The target is a pyridoxamine 5'-phosphate oxidase family protein from Dialister. Its site centres on a helix with exposed hydrophobic side chains, bordered by charged residues on nearby strands and loops.

Target sequence: MAAAERIAEYLKQCGVFYLATLDGIWPRLRPMNNVCVCGGVIHFLFNKDDEIYGQLLLNDRAEICATHPDQSNICISCKLREDKGEEPRRAMLRSCEESLDGIRKDGRYTVFRLASGNAVITDFTGKTEEIEL

The starting binder is a helical miniprotein of 69 residues: SVAEFEDYDDEQILAVTRRLIKQLEEQLKFSPLSPENRELVEFFLERLRNAPPSPEVREAIERLERLLQ

Predicted structure:
């Protein structure tokens, strides 16, 4: 299983994962739950009306953290770039629930690809695995 | 740098500009605009002056102009 697909499945199994972004000197943090893979690349869903949209466009650096039911956790240090292609939007729609009809109707939803990153999974015993994305 | 934003469309430019304005208004409480930040402000101002007009675009232009004063 390719790294992107493995990590996206891991995040789906966590259910909720948290995204940190930069807002000048202030870190900002919010829960998220939508993730998919398109063309071997992880994508995330955002609303263009959220302040996070402009934050990522101004500074593409992000951190993702989640806890897994198996008592492991993940930290991903990454860069996120908006992907305006049709295929990633369709992939997100197939992966996510019907509540995403807004992407089809008014275009207020968008997807960002994980352009580069490094994931560290730490298991219950404290052993780590590093995965390049 | 300005190069990072040259490929952004008008909607992306407005979203970035609104975040940049908030950050620079806060920074001005502590120090004057750096030459680098002045260059960014001038870039975004030119882009928004050429963008489709809207209340949000007009507000952003006014705030950027105030940052240059």
């Amino acid at each position: 299983m390719a790294a992107a697909e493995r990590i996206a499945e891991y995040l789906k199994q966590c259910g909720v994962f948290y995204l940190a972004t930069l807002d000048g000197i202030w870190p900002r943090l919010r829960p998220m739950n939508n993730v998919c893979v398109c063309g071997g690349v992880i994508h995330f869903l955002f609303n263009k009306d959220d302040e996070i949209y402009g934050q990522l466009l101004l500074n593409d650096r992000a951190e993702i953290c989640a806890t897994h039911p198996d008592q492991s956790n993940i930290c991903i240090s990454c860069k996120l770039r908006e992907d305006k292609g049709e295929e990633p939007r369709r992939a997100m729609l197939r992966s996510c629930e019907e509540s995403l009809d807004g992407i089809r109707k008014d275009g207020r939803y968008t997807v960002f690809r994980l352009a580069s990153g490094n994931a560290v999974i730490t298991d219950f015993t404290g052993k780590t695995e590093e995965i390049e994305l | 740098s300005v190069a990072e934003f040259e490929d952004y469309d008008d909607e992306q430019i407005l979203a970035v500009t609104r975040r940049l304005i908030k950050q620079l208004e806060e920074q001005l409480k502590f120090s004057p605009l750096s030459p680098e930040n002045r260059e960014l402000v001038e870039f975004f101002l030119e882009r928004l002056r050429n963008a489709p007009p809207s209340p949000e675009v007009r507000e952003a232009i006014e705030r950027l102009e105030r940052l240059l004063q």

All structures and binding outcomes here are computed predictions, not measurements. Each design is made from the best one so far, called the reference, and compared with it. Edits carry forward only where stated.

The F5L/Q23V variant is predicted to lose much of its affinity. In the reference, binder Phe5 rests against target Leu58, while binder Gln23 hydrogen-bonds to target Asp23 and touches Gly24. The variant has no reliable placement, and the two edits' effects cannot be separated.

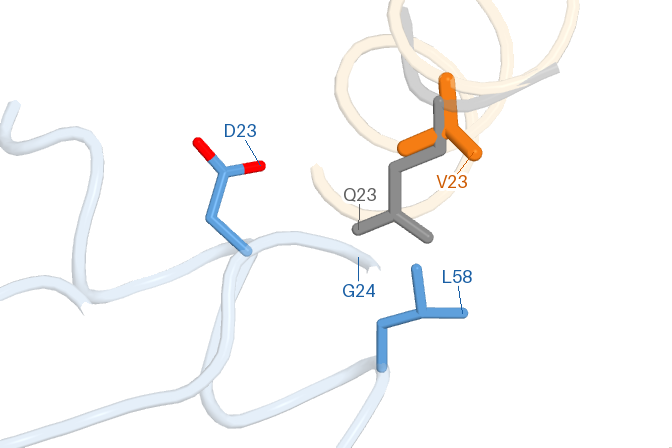
Q23V near target Asp23, Gly24 and Leu58, with the old side chain gray, the new one orange and target residues blue. In every panel, a dashed line is a polar contact in that particular model; the description keeps to bonds found in a majority of the models.

When Y8M is introduced, predicted binding declines sharply. Tyr8, in the loop between the binder's first two helices, lies against target Leu57 and hydrogen-bonds to its backbone. Methionine has neither ring nor hydroxyl, which may explain why no convincing complex forms.

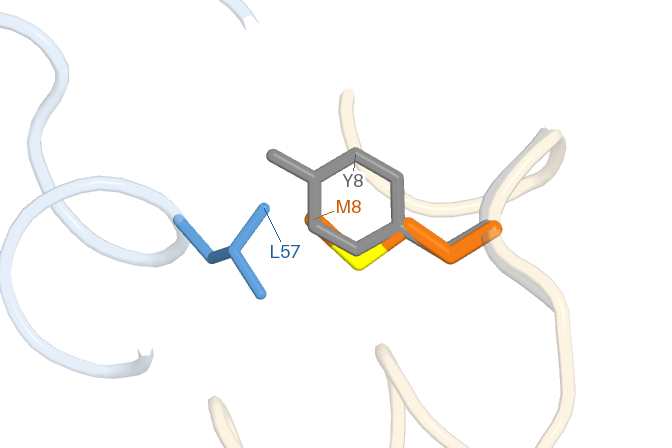
Y8M laid onto the reference pose, beside target Leu57.

In this model, F5G appears to leave the binder far worse at binding, with its position uncertain. Glycine removes the side chain that covers target Leu58 and may also loosen the binder's first helix.

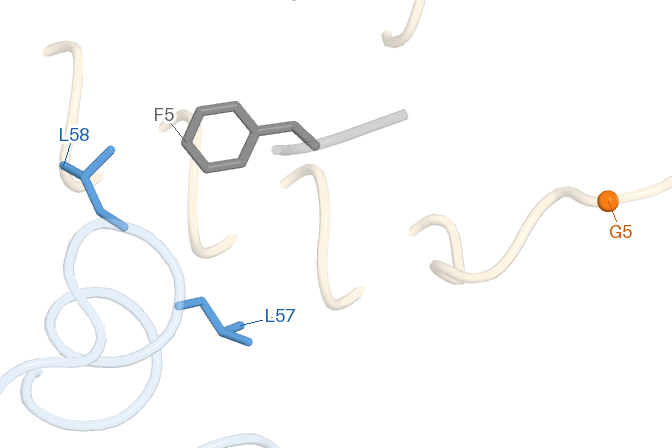
F5G laid onto the reference pose, with target Leu57 and Leu58.

Y8D falls far below the reference in predicted binding and does not dock reliably. Aspartate is short and charged, probably a poor substitute for an aromatic ring against target Leu57.

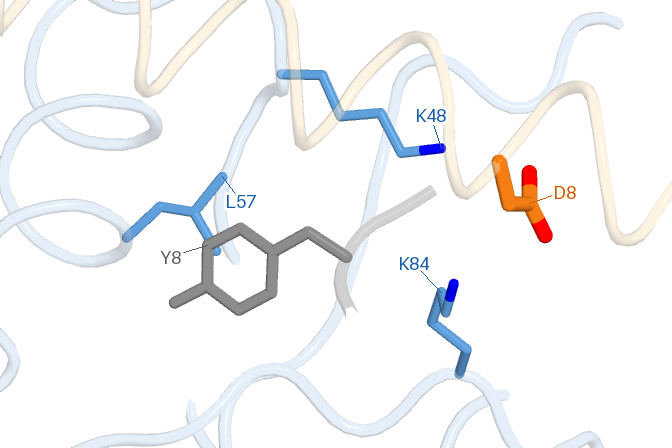
Y8D laid onto the reference pose, with target Lys48, Leu57 and Lys84.

With E11I/V16W, predicted affinity worsens greatly and no clear binding mode remains. On the binder's second helix, Glu11 gives up salt bridges to target Lys48 and Arg108, and tryptophan replaces a valine lying against target Leu57 and Leu58. Lost charge pairing, crowding or both could be responsible.

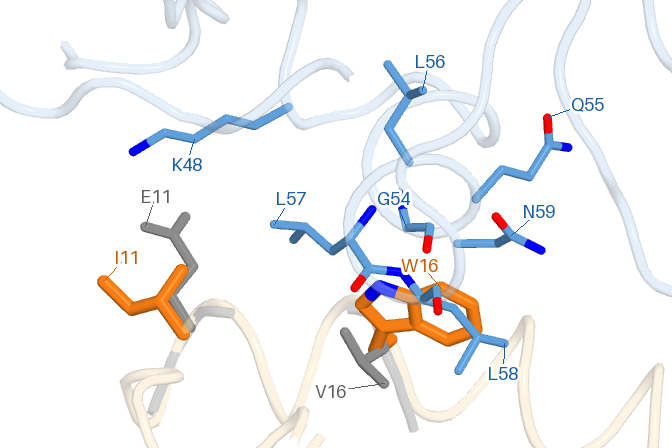
E11I/V16W laid onto the reference pose, with target Lys48 and Gly54 through Asn59.

The A15V variant is predicted to gain affinity. Binder Ala15 contacts only target Tyr53, whereas valine also reaches Leu57, plausibly filling out the hydrophobic contact. Target Arg81 gains a hydrogen bond to the backbone of binder Glu4, a salt bridge with binder Asp7 and contact with binder Tyr8. Binder Glu11 loses its packing against target Lys48 and its bridge to Arg108, and binder Arg19 its packing against target Glu51. A15V is carried forward.

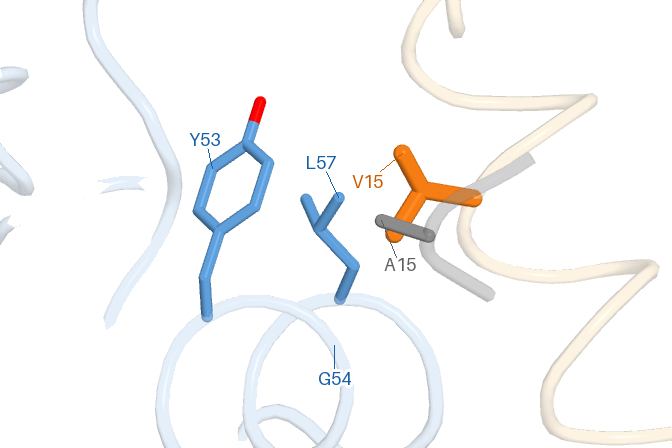
A15V with target Tyr53, Gly54 and Leu57.

When F5V is introduced into the new reference, modelled binding declines. Where binder Phe5 covers target Leu58, valine only grazes Leu57, apparently lacking the reach. The binder's first three residues pick up contacts with target Leu58 and Asn59, but binder Asp7 loses its bridge to target Arg81, and binder Arg19 its hydrogen bond to the backbone of target Glu51.

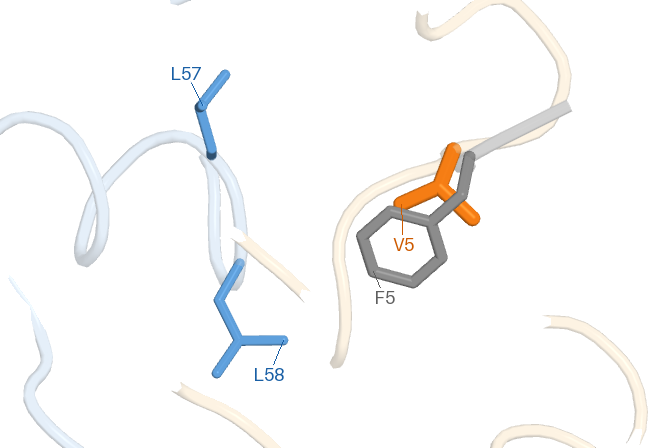
F5V with target Leu57 and Leu58.

In this model, E4D/Y8V appears to bind far more weakly, without a settled orientation. Binder Glu4 bonds to target Arg81 through its backbone, which aspartate could also do. The likelier cause is the removal of binder Tyr8 from target Leu57 and Arg81, given the earlier single edits there.

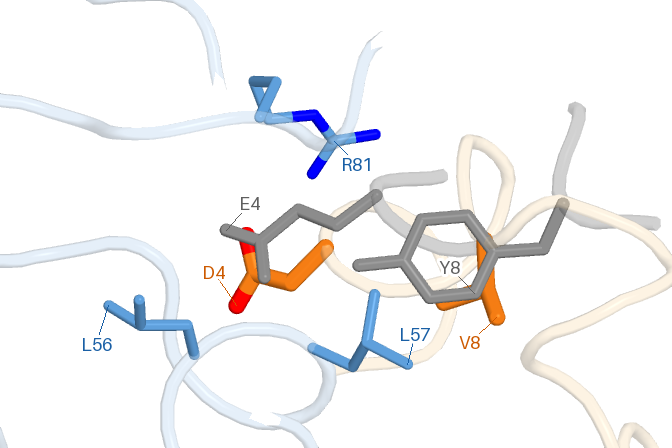
E4D/Y8V laid onto the reference pose, with target Leu56, Leu57 and Arg81.

Q12Y/V16S is predicted to underperform the reference by a wide margin. Binder Gln12 fits against target Leu57 and Lys84 and hydrogen-bonds to Glu82, while binder Val16 meets both target leucines. Tyrosine may be too bulky or serine too polar, but the complex is too uncertain to tell.

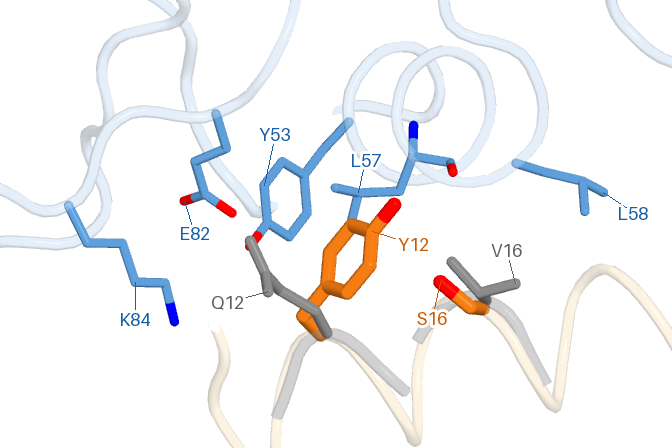
Q12Y/V16S laid onto the reference pose, with target Tyr53, Leu57, Leu58, Glu82 and Lys84.

With V16A/Q23E, predicted affinity improves. Binder Ala16 keeps contact with target Leu57 but releases Leu58. Binder Gln23 only brushes the target in this reference, whereas glutamate hydrogen-bonds to the backbone of target Gly24, despite the like charge of Asp23 nearby. Binder Tyr8 loses contact with target Arg81. The gain could come from the new bond or from an easier fit around alanine, and both edits are carried forward.

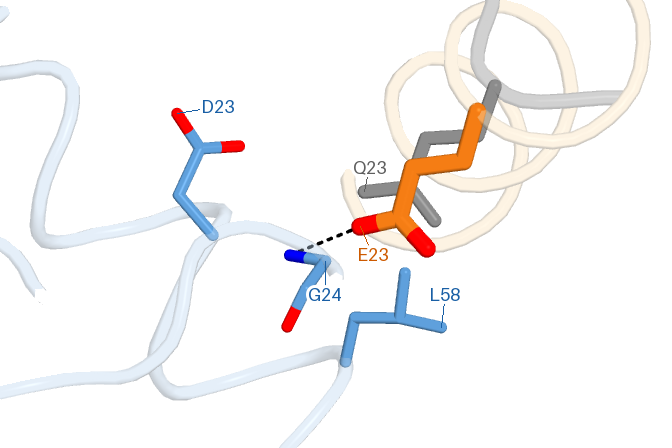
Q23E with target Asp23, Gly24 and Leu58.

The A16L/F44L variant is expected to lose a great deal of affinity. Binder residue 16 switches from target Leu57 to Leu58, and residue 44, on the binder's third helix, loses its faint contact with Leu58. Binder Glu23 also loses its bond to target Gly24, suggesting that the larger Leu16 may displace the second helix, though F44L could contribute.

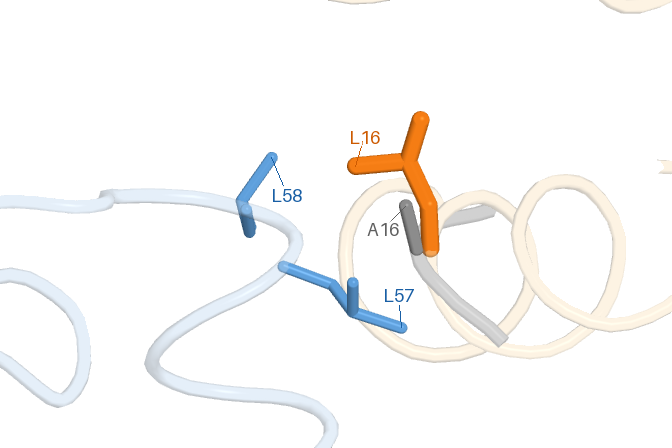
A16L with target Leu57 and Leu58.

When F5M is introduced, predicted binding declines. Methionine still meets target Leu58, and binder Phe44 joins it, but binder Asp7 parts from target Arg81 and binder Ala16 from target Leu57. A flexible chain seems to seat the binder less well than the flat ring.

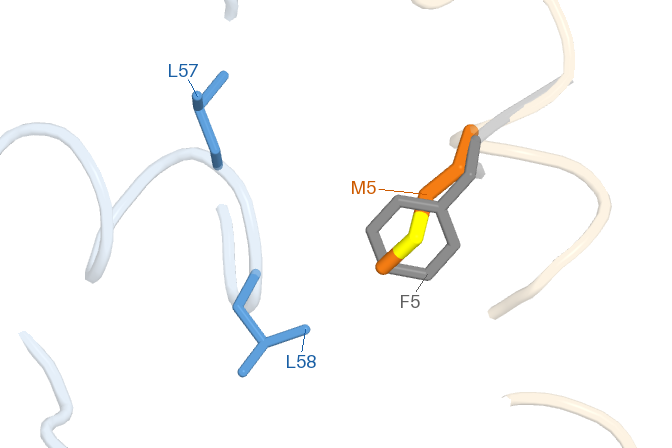
F5M with target Leu57 and Leu58.

In this model, R19Q appears to leave the binder better at binding. Binder Arg19 forms salt bridges with target Asp23 and Glu51 and bonds to the latter's backbone. Glutamine trades these for a hydrogen bond to Asp23 and stays against target Gly54, Gln55 and Leu58. Binder Lys22 now pairs with target Asp23, although it nears the like-charged Arg28, and binder Glu23 also settles against Asp23. The shorter, neutral side chain may let its neighbours close in. R19Q is carried forward.

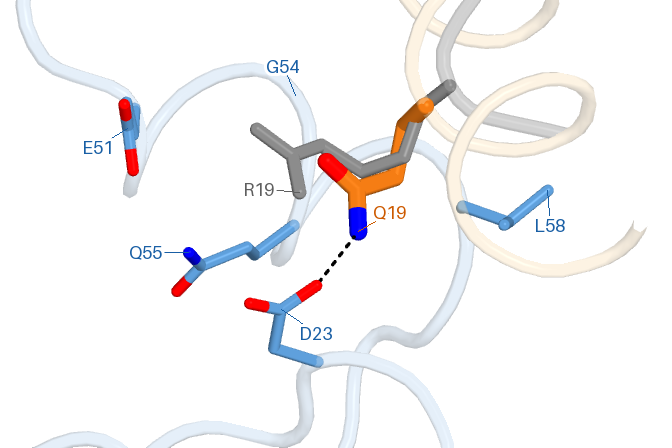
R19Q with target Asp23, Glu51, Gly54, Gln55 and Leu58.

D7Q roughly matches the reference in predicted binding and is not kept. The salt bridge from binder Asp7 to target Arg81 disappears, and glutamine finds no lasting partner, so this pair seems dispensable.

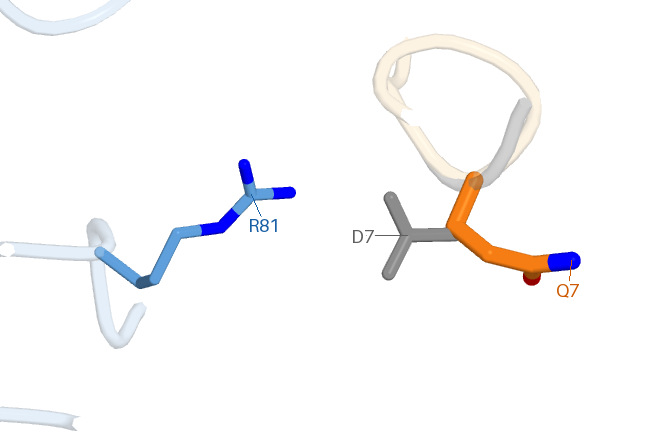
D7Q with target Arg81.

With D7N/A16E, computed affinity worsens severely and the binder cannot be placed with confidence. Since binder Asp7 tolerates losing its charge, suspicion falls on A16E, which puts a larger, charged side chain beside target Leu57.

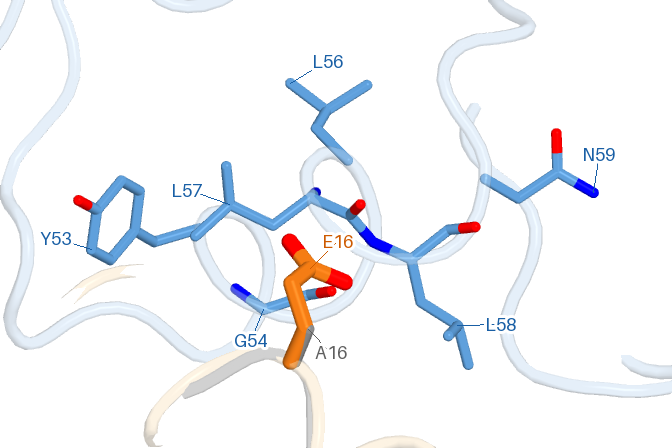
A16E laid onto the reference pose, with target Tyr53, Gly54, Leu57 and Leu58.

The F5W/Q19R variant is predicted to lose affinity. Binder Trp5 keeps contact with target Leu58 and adds a hydrogen bond to the Leu57 backbone. Binder Arg19 recovers its salt bridges but no longer lies against target Gly54 and Gln55, and target Asp23 loses its bridge to binder Lys22 and its packing with binder Glu23. Undoing R19Q could account for the loss, leaving tryptophan's own effect unknown.

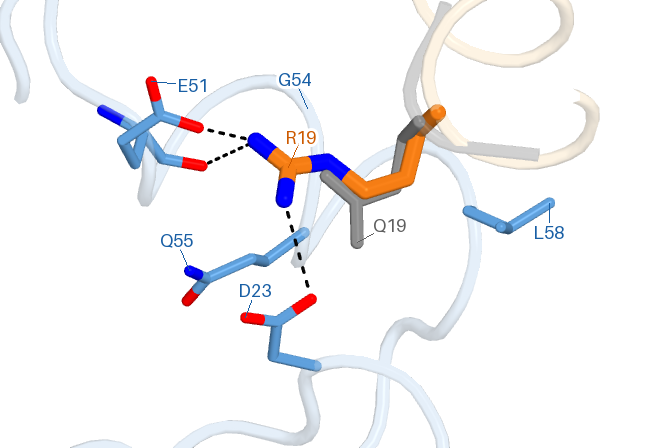
Q19R with target Asp23, Glu51, Gly54, Gln55 and Leu58.

When V15A/L20F is introduced, predicted binding holds about steady, and the reference stays. Binder Ala15 keeps target Tyr53 but loses Leu57, while binder Phe20 meets target Leu58 as leucine does. Binder Glu11 regains its packing against target Lys48 and its bridge to Arg108. These contacts or the larger ring may offset the loss of valine.

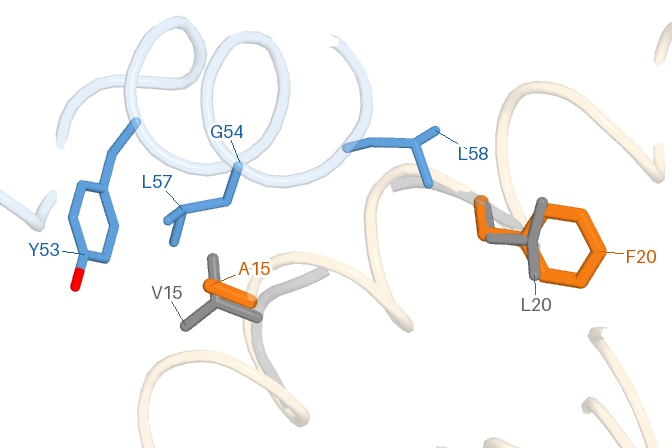
V15A/L20F with target Tyr53, Gly54, Leu57 and Leu58.

The best design overall carries A15V/V16A/R19Q/Q23E. It is predicted to bind far better than the start, with a confidently modelled interface.

Final sequence: SVAEFEDYDDEQILVATRQLIKELEEQLKFSPLSPENRELVEFFLERLRNAPPSPEVREAIERLERLLQ

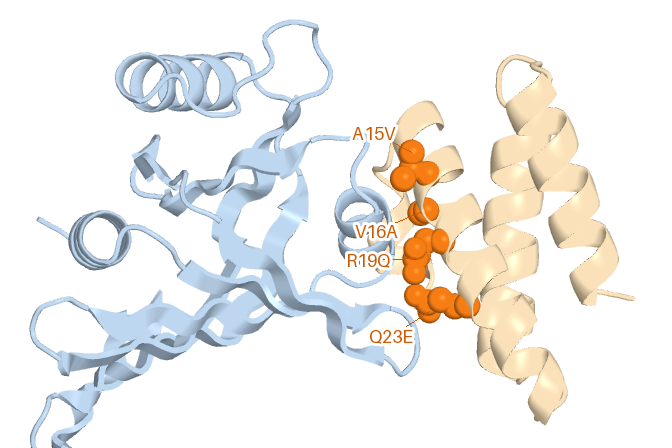
The final complex, with the target pale blue, the binder pale orange and side chains that differ from the start as orange spheres.

The predictions favor a binder that closely surrounds target Leu57 and Leu58. The clearest requirements are binder Phe5, whose ring covers Leu58, and binder Tyr8, which combines contact with Leu57 and a hydrogen bond to its backbone. On the binder's second helix, they favor compact nonpolar side chains: valine at 15 and alanine at 16, the latter tested only together with Q23E. Binder position 20 supplies another hydrophobic contact to target Leu58, as leucine or, alongside Ala15, phenylalanine.

Around this patch, the predictions favor well-placed hydrogen bonds. Glutamine is preferred to arginine at binder position 19, with binder Lys22 pairing with target Asp23. The best design also bonds binder Glu23 to the backbone of target Gly24 and binder Gln12 to target Glu82, though neither position is tested alone. Salt bridges are an unreliable guide, as the binder can spare those of Asp7 and Arg19. The changes to avoid are nonaromatic replacements at binder positions 5 and 8 and, on the weaker evidence of paired edits, bulky, polar or charged side chains at 16.